How a nanobody meets a helical surface on an RNA polymerase alpha subunit domain

The surface covered by this nanobody is a patch of helices and neighboring loops, largely hydrophobic but with an acidic side chain and other polar groups within it. It belongs to the RNA polymerase alpha subunit C-terminal domain-containing protein from Mucilaginibacter, and the sequence used may be one domain of that protein.

Target sequence: MKNPEILSVPIHKLPVSRLFKQGSERLGFGTLQEILDETPGKLMKKENFNYVWFGELIDILTAEGLLHLLQPTQGNSRV

Starting nanobody sequence: EVQLVESGGGLVQAGGSLRLSCAASGFTFSEAILYWYRQAPGKEREWVAAISDGDDTQYADSVKGRFTISRDNSKNTVYLQMNSLKPEDTAVYYCNVIFQDERGRFGNYWGQGTQVTVSS

Backbone model:
């Protein structure tokens, strides 16, 4: 089992944009794991949320093969 | 297959206007988040504008008051109206879309880009 250690690395140490680092700090997130602990709907309601931050989050997760970890709660229509 | 086709780029005089379009297919456009980015030679790609599936818009400080993002869901098209253009706006402009497929998986797609050149 491989651990995605990038999720535990402080965001300010990651090779990501300055806007992503600043946006994560303003949103109160220190690691990618903390971001993934929120649902996308809750993320979008935060006061300091912005769409460029979300777009880069998606790009980072895509590049690491971890995009599947960012999921909304599934509806009950699928038993 | 997802396709994004940008158009509307070109050469324009400083102070002029230009409207970019990005026609999309292969996903449920009305549920997507749509972005414009730009990249000047020798610079990092920078975010310009975003529009949510609920029509909430956000803009980079450098373009606020001059650029307007909009969407037309009946045509599956996102637009960027650029007014009061400056030489600093010279860049390749990219359309970007983020959406969820029918299985709930996020997709992240980029257009090929369209050149905007603003002469002084």

Residues in both chains are numbered sequentially, so nanobody positions do not follow an antibody numbering scheme. The structures and outcomes described here were all computed, not measured, and experiments could disagree with them.

In the starting model, target residue Tyr51 was a central contact. Binder residues Ile33 and Tyr35 in CDR1, and Ala50, Ser52 and Gln58 in CDR2, all packed against it, while the side chains of Tyr35 and Gln58 also hydrogen-bonded to its backbone. In CDR3, binder Phe106 lay against target Phe54, Ile58, Leu67 and Leu70. Nearby, binder Asn108 packed on target Ile58 and hydrogen-bonded to target Asp59. Each trial below was compared with the parent sequence, meaning the best design up to that point.

Trial 1 combined Ile33→Asp, Phe106→Tyr and Asn108→Glu. Our model suggested that this set strongly hindered recognition of the target. The parent's Ile33 packed on target Tyr51 and Phe54, but the variant could not be placed reliably, so its new contacts are unknown. One plausible problem was the added negative charge, since Asp33 would face a hydrophobic area and Glu108 would sit near the target's own Asp59. The three substitutions were not separated, and the parent sequence stayed unchanged.

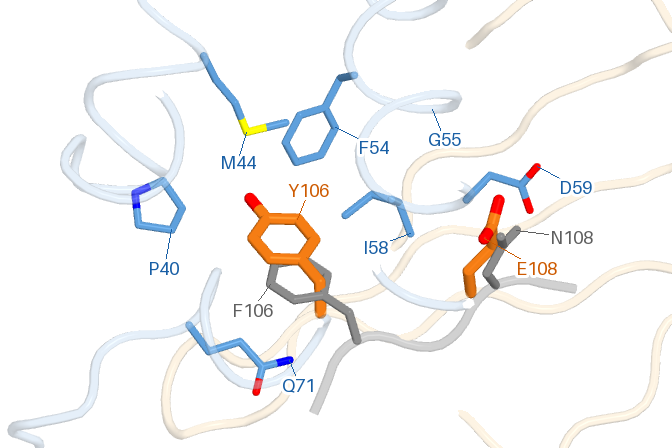
Close-up of Phe106→Tyr and Asn108→Glu in the binder, with old side chains in gray, new ones in orange and target residues, including Phe54, Ile58 and Asp59, in blue. Each close-up shows one of several predicted models, with close polar atoms joined by dashes; some don't hold up in repeat predictions, and the text doesn't count them.

Trial 2 tested Phe106→Arg alone. Modeling suggested that, upon Phe106→Arg, the binder lost much of its affinity for the target. The phenylalanine had packed on target Phe54, Ile58, Leu67 and Leu70, and with arginine the model no longer settled on a dependable arrangement. A charged side chain was probably a poor match for so hydrophobic a group of neighbors. The parent sequence kept Phe106.

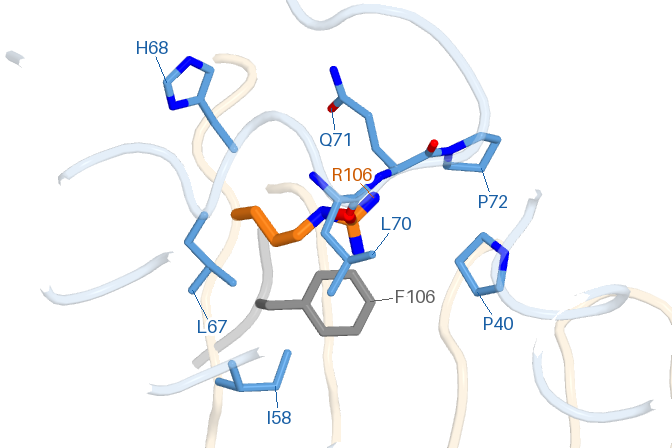
Close-up of Phe106→Arg in the binder, with target residues including Ile58, Leu67 and Leu70.

Trial 3 tested Asp56→Ile in CDR2. Predicted status of Asp56→Ile: affinity improved over the parent sequence. The aspartate had made no lasting contact with the target, whereas the isoleucine packed on target Tyr51. The likely benefit was a hydrophobic side chain meeting an aromatic one where a charged group had contributed no contact. Ile56 was carried forward into the parent sequence.

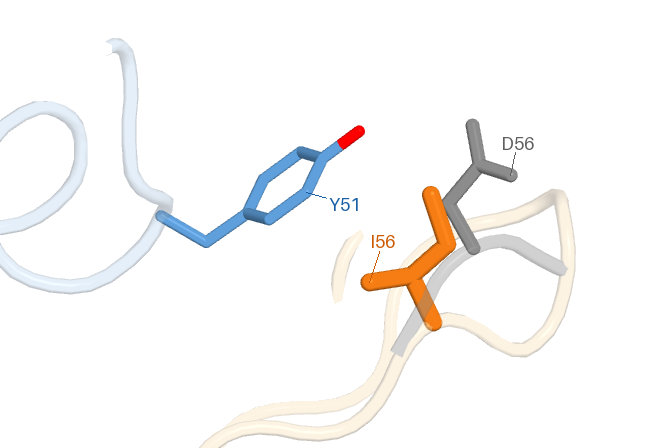
Close-up of Asp56→Ile in the binder, with target residue Tyr51.

Trial 4 tested Asn108→Tyr in CDR3. Our model suggested that Asn108→Tyr did not appreciably affect recognition of the target. In the new parent, Asn108 packed on target Ile58 and hydrogen-bonded to both Asp59 and Thr62. Tyr108 kept the hydrogen bond to Asp59 and lost the one to Thr62, but it packed on all three residues, and binder Ile98 gained packing on target Phe54. The extra packing may have offset the lost hydrogen bond. With no clear gain, Asn108 remained.

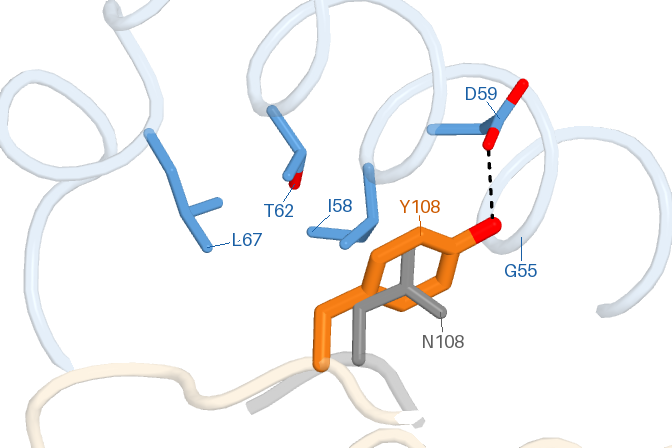
Close-up of Asn108→Tyr in the binder, with target residues including Ile58, Asp59 and Thr62.

Trial 5 combined Tyr35→Trp, Ser52→Ala and Phe106→Ser. Modeling suggested that, upon this triple substitution, the binder lost much of its affinity for the target. In the parent, Tyr35 packed on target Tyr51 and Gly55 and hydrogen-bonded to their backbones, Ser52 packed on Tyr51, and Phe106 now reached target Pro40 as well as its earlier partners. No trustworthy variant interface emerged. Serine at 106 is small and polar, so it probably could not replace the phenylalanine's hydrophobic packing, although the other two changes may also have mattered. None was kept.

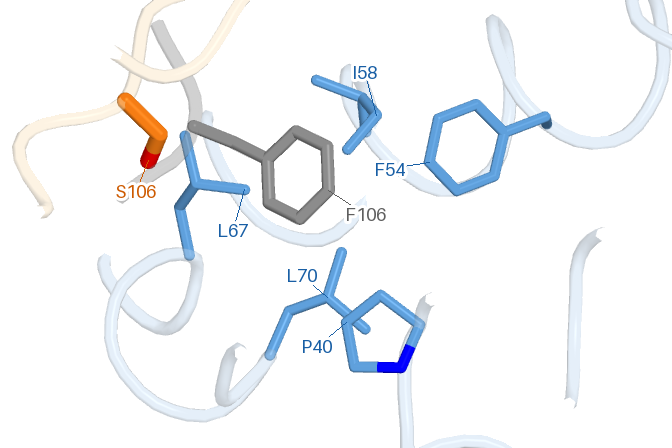
Close-up of Phe106→Ser, with the variant laid onto the earlier design's pose, and target residues including Pro40, Phe54 and Leu67.

Trial 6 tested Tyr35→Thr alone. Predicted status of Tyr35→Thr: affinity greatly diminished versus the parent sequence. Tyr35 had combined packing on target Tyr51 and Gly55 with hydrogen bonds to their backbones, and the threonine variant gave no well-defined binding arrangement. Threonine keeps a hydroxyl group but is smaller and has no aromatic ring, so a hydroxyl alone was probably not enough here. Tyr35 stayed.

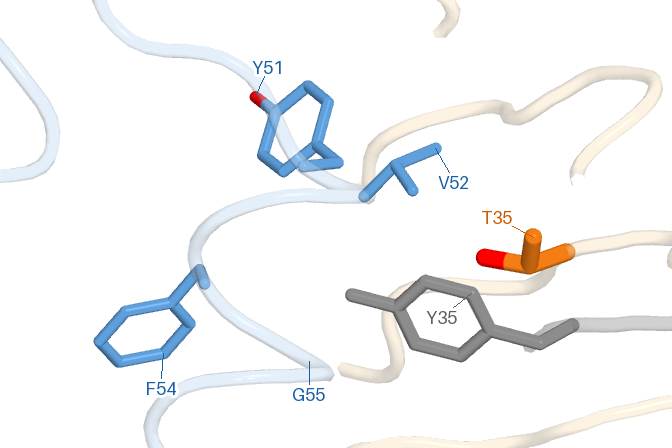
Close-up of Tyr35→Thr in the binder, with target residues including Tyr51 and Gly55.

Trial 7 combined Tyr35→Arg, Ser52→Asn and Phe106→Tyr. Our model suggested that this set hindered recognition of the target. Arg35 formed a salt bridge with target Asp59 and still engaged Gly55, but it lost the packing and hydrogen bonding at Tyr51. Asn52 still packed on Tyr51, and Tyr106 kept all of the phenylalanine's packing partners. Elsewhere, binder Tyr37 gained a hydrogen bond to Asp59, while Ile56 lost its packing on Tyr51. The new charge pairing probably did not make up for the weaker hold on Tyr51. The parent sequence was retained.

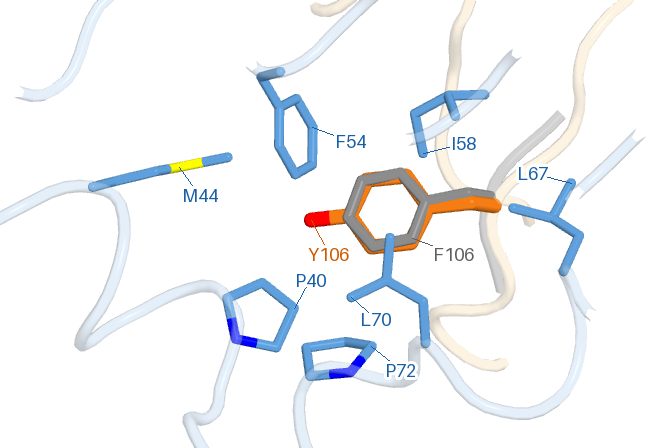
Close-up of Phe106→Tyr in the binder, with target residues including Pro40, Phe54 and Leu70.

Trial 8 combined Ile33→Phe, Gly104→Met and Phe106→Asp. Modeling suggested that, upon this combination, the binder lost much of its affinity for the target. The parent's Ile33 packed on target Tyr51 and Phe54, and Gly104 only grazed Pro72. The variant's placement was too uncertain to show what replaced these contacts. Asp106 would bring negative charge to a hydrophobic area, a likely handicap, but the trial could not isolate its effect. All three positions reverted.

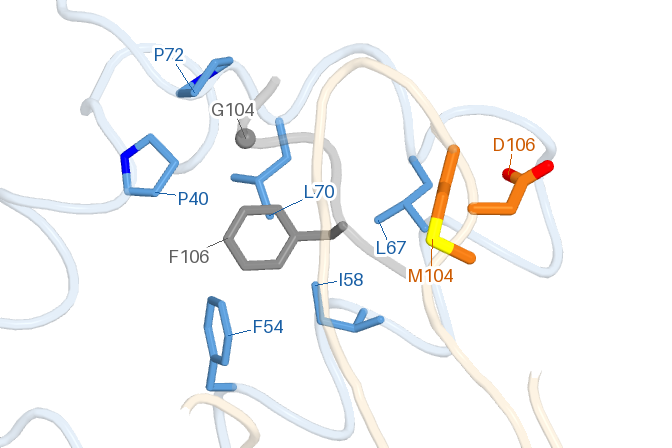
Close-up of Gly104→Met and Phe106→Asp, with the variant laid onto the earlier design's pose, and target residues including Phe54, Leu67 and Pro72.

Trial 9 tested Arg103→Ser in CDR3. Predicted status of Arg103→Ser: affinity retained from the parent sequence. The arginine had made only marginal contact with target Pro72, and the serine made no lasting contact at all. Position 103 probably contributed little through its side chain, so there was little to lose. Arg103 remained in the parent sequence.

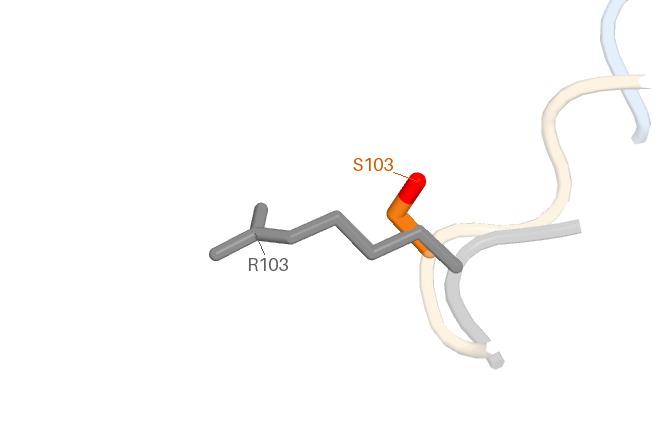
Close-up of Arg103→Ser in the binder, where no target residue is close enough to be drawn.

Trial 10 combined Ser52→Asn, Ile98→Met and Asn108→Val. Our model suggested that this set strongly hindered recognition of the target. Before the change, Ile98 packed on target Ile58, and Asn108 packed there too while hydrogen-bonding to Asp59 and Thr62. The variant yielded no interface firm enough to interpret. Valine's side chain cannot form hydrogen bonds, which may have hurt at 108, but the three changes were never separated. The parent sequence did not change.

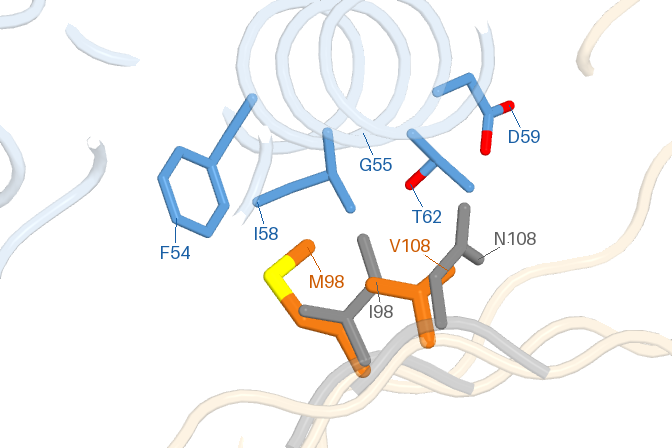
Close-up of Ile98→Met and Asn108→Val, with the variant laid onto the earlier design's pose, and target residues including Ile58, Asp59 and Thr62.

Trial 11 combined Ile33→Phe, Ser52→Gly and Arg103→Asn. Modeling suggested that, upon this triple substitution, the binder lost affinity for the target. Phe33 kept the isoleucine's contacts with target Tyr51 and Phe54 and added Met44, and binder Ala50 gained packing on Tyr51. Gly52, however, made only slight contact with Tyr51, while Asn103 touched Pro72 as weakly as arginine had. Glycine's lack of a side chain may have cost useful packing, though the contacts alone do not settle the matter. The parent sequence stood.

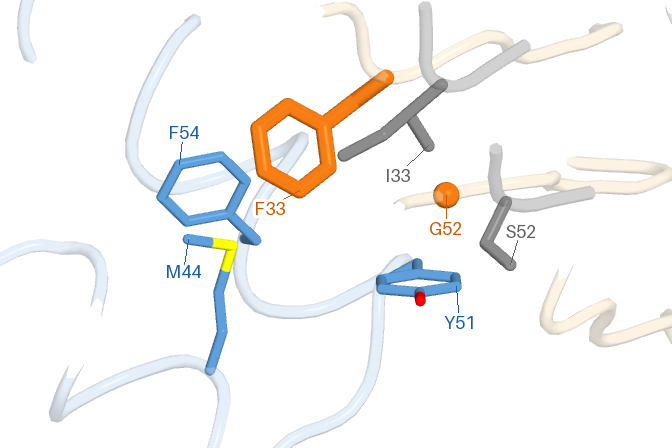
Close-up of Ile33→Phe and Ser52→Gly in the binder, with target residues Met44, Tyr51 and Phe54.

Trial 12 combined Ile33→Phe, Tyr35→Lys and Gly104→Ile. Predicted status of this combination: affinity greatly diminished versus the parent sequence. Tyr35's packing and hydrogen bonds at target Tyr51 and Gly55 were again at stake, and the model could not locate the variant with confidence. Lysine lacks tyrosine's aromatic ring, a probable disadvantage beside Tyr51, but the blame cannot be assigned to one change. None was carried forward.

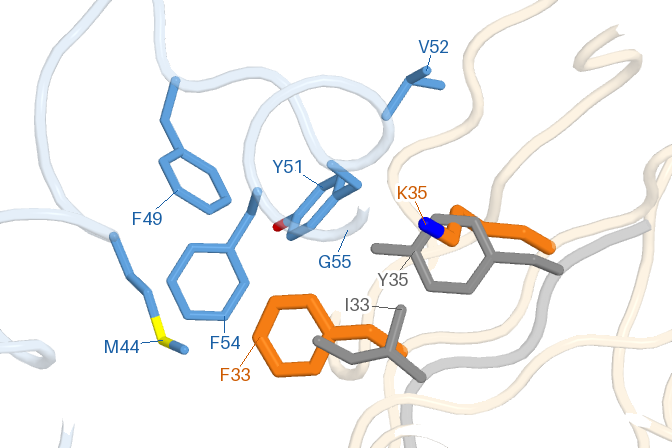
Close-up of Ile33→Phe and Tyr35→Lys in the binder, with target residues including Tyr51, Phe54 and Gly55.

Trial 13 combined Asp53→Pro, Gln58→Glu and Arg105→Phe. Our model suggested that this set enhanced recognition of the target. Gln58 had packed on target Tyr51 and hydrogen-bonded to its backbone. Glu58 kept both interactions, added packing on Asn50 and hydrogen-bonded to the backbone of Val52 as well. Phe105 packed on target His68 and Gln71, where arginine had made no steady contact, and Phe106 gained packing on Met44. Pro53 touched nothing lasting, and Asn108 lost its hydrogen bond to Asp59. The wider contact at 58 and 105 probably outweighed that loss, but the credit belongs to the set. All three substitutions joined the parent sequence.

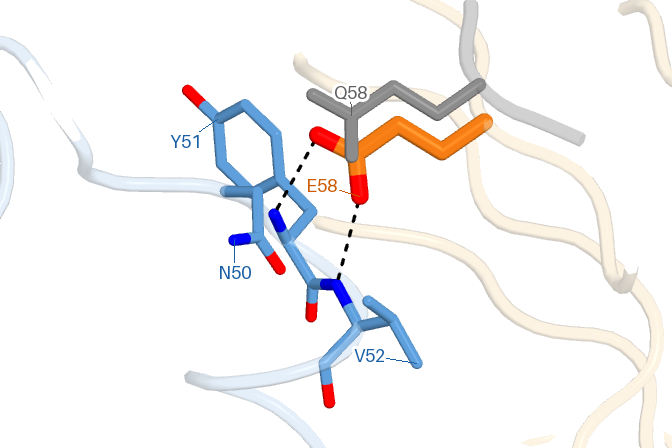
Close-up of Gln58→Glu in the binder, with target residues Asn50, Tyr51 and Val52.

Trial 14 combined Tyr35→Trp, Ile56→Phe and Gly104→Leu. Modeling suggested that, upon this combination, the binder lost much of its affinity for the target. The parent's Tyr35 engaged target Tyr51 and Gly55, and Ile56 packed on Tyr51, but the variant had no reliably modeled interface to compare. Tryptophan is aromatic yet larger than tyrosine and without its hydroxyl, so aromatic character alone may not satisfy position 35. The other two changes could also have contributed. The parent sequence was unchanged.

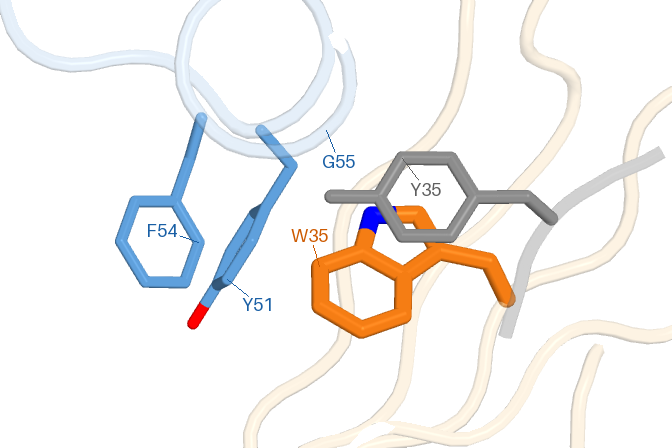
Close-up of Tyr35→Trp in the binder, with target residues Tyr51, Phe54 and Gly55.

Trial 15 combined Arg103→Lys, Gly104→Gln and Phe106→Tyr. Predicted status of this set: affinity greatly diminished versus the parent sequence. The binder shifted on the target, and Tyr106 was left with only a slight touch on Leu67. Binder Arg45 lost a salt bridge with target Asp59, and Asn108 lost both its packing on Ile58 and its hydrogen bond to Thr62. New contacts appeared, including Gln100 on Pro72, Phe105 on Pro40 and a hydrogen bond from the backbone of Glu102 to Thr73. They probably did not compensate for the lost hydrophobic packing. Tyr106 had kept its contacts in trial 7, so this substitution alone need not explain the shift. The parent sequence was kept.

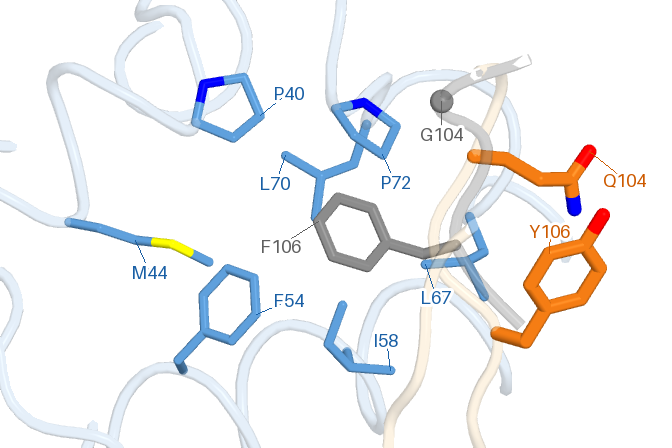
Close-up of Gly104→Gln and Phe106→Tyr in the binder, with target residues including Phe54, Ile58 and Leu67.

Trial 16 combined Asp55→Leu, Glu102→Ala and Gly107→Gln. Our model suggested that this set enhanced recognition of the target. None of the three positions made steady contact with the target before or after the change, so the contacts do not explain the gain, and no single substitution can be credited. All three were carried forward.

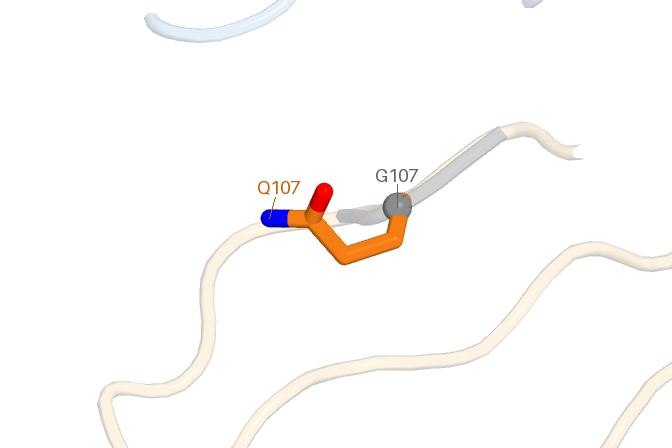
Close-up of Gly107→Gln in the binder, where no target residue is close enough to be drawn.

The design from trial 16 was the overall best, with predicted affinity far better than that of the starting nanobody. It carried Asp53→Pro, Asp55→Leu, Asp56→Ile, Gln58→Glu, Glu102→Ala, Arg105→Phe and Gly107→Gln, and its interface was modeled with confidence.

Final nanobody sequence: EVQLVESGGGLVQAGGSLRLSCAASGFTFSEAILYWYRQAPGKEREWVAAISPGLITEYADSVKGRFTISRDNSKNTVYLQMNSLKPEDTAVYYCNVIFQDARGFFQNYWGQGTQVTVSS

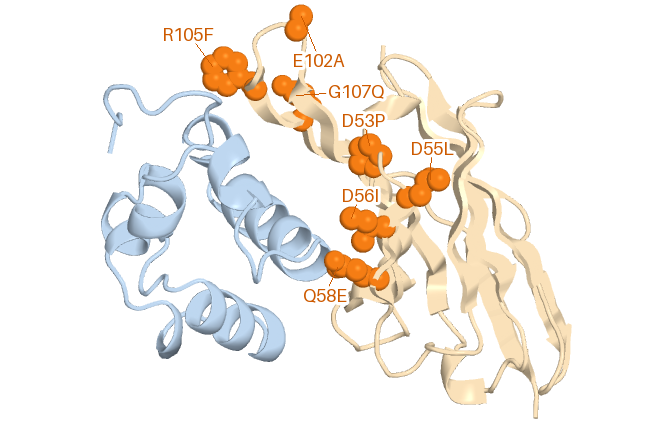
The whole final complex, with the target in pale blue, the binder in pale orange and the side chains that differ from the start shown as orange spheres.

Taken together, the predictions favor a binder that grips target Tyr51 from several sides and covers the hydrophobic group formed by Pro40, Phe54, Ile58, Leu67 and Leu70. Binder position 35 favors tyrosine, which packs and hydrogen-bonds at once. Threonine alone was predicted to be very costly, and tryptophan, arginine and lysine appeared only in sets that lost. Position 106 favors phenylalanine. Arginine alone was strongly unfavorable, and serine and aspartate fell in losing sets. Tyrosine there remains unresolved, because it was never tested alone and once preserved every packing contact.

Position 56 favors a hydrophobic side chain, with isoleucine the clearest single gain. Glutamate at 58 and phenylalanine at 105 look promising for their added contacts, but they were tested only together with Asp53→Pro. At 108, asparagine and tyrosine were predicted to serve about equally well, while glutamate and valine occurred only in losing sets. Ile33, Ser52 and Gly104 are sensible to keep, since every set that changed them lost, though none was tested alone. Position 103 tolerated serine and seems a freer place for change. Above all, the predictions advise against placing charge at 106 or giving up Tyr35's combined contacts for a lone salt bridge to target Asp59.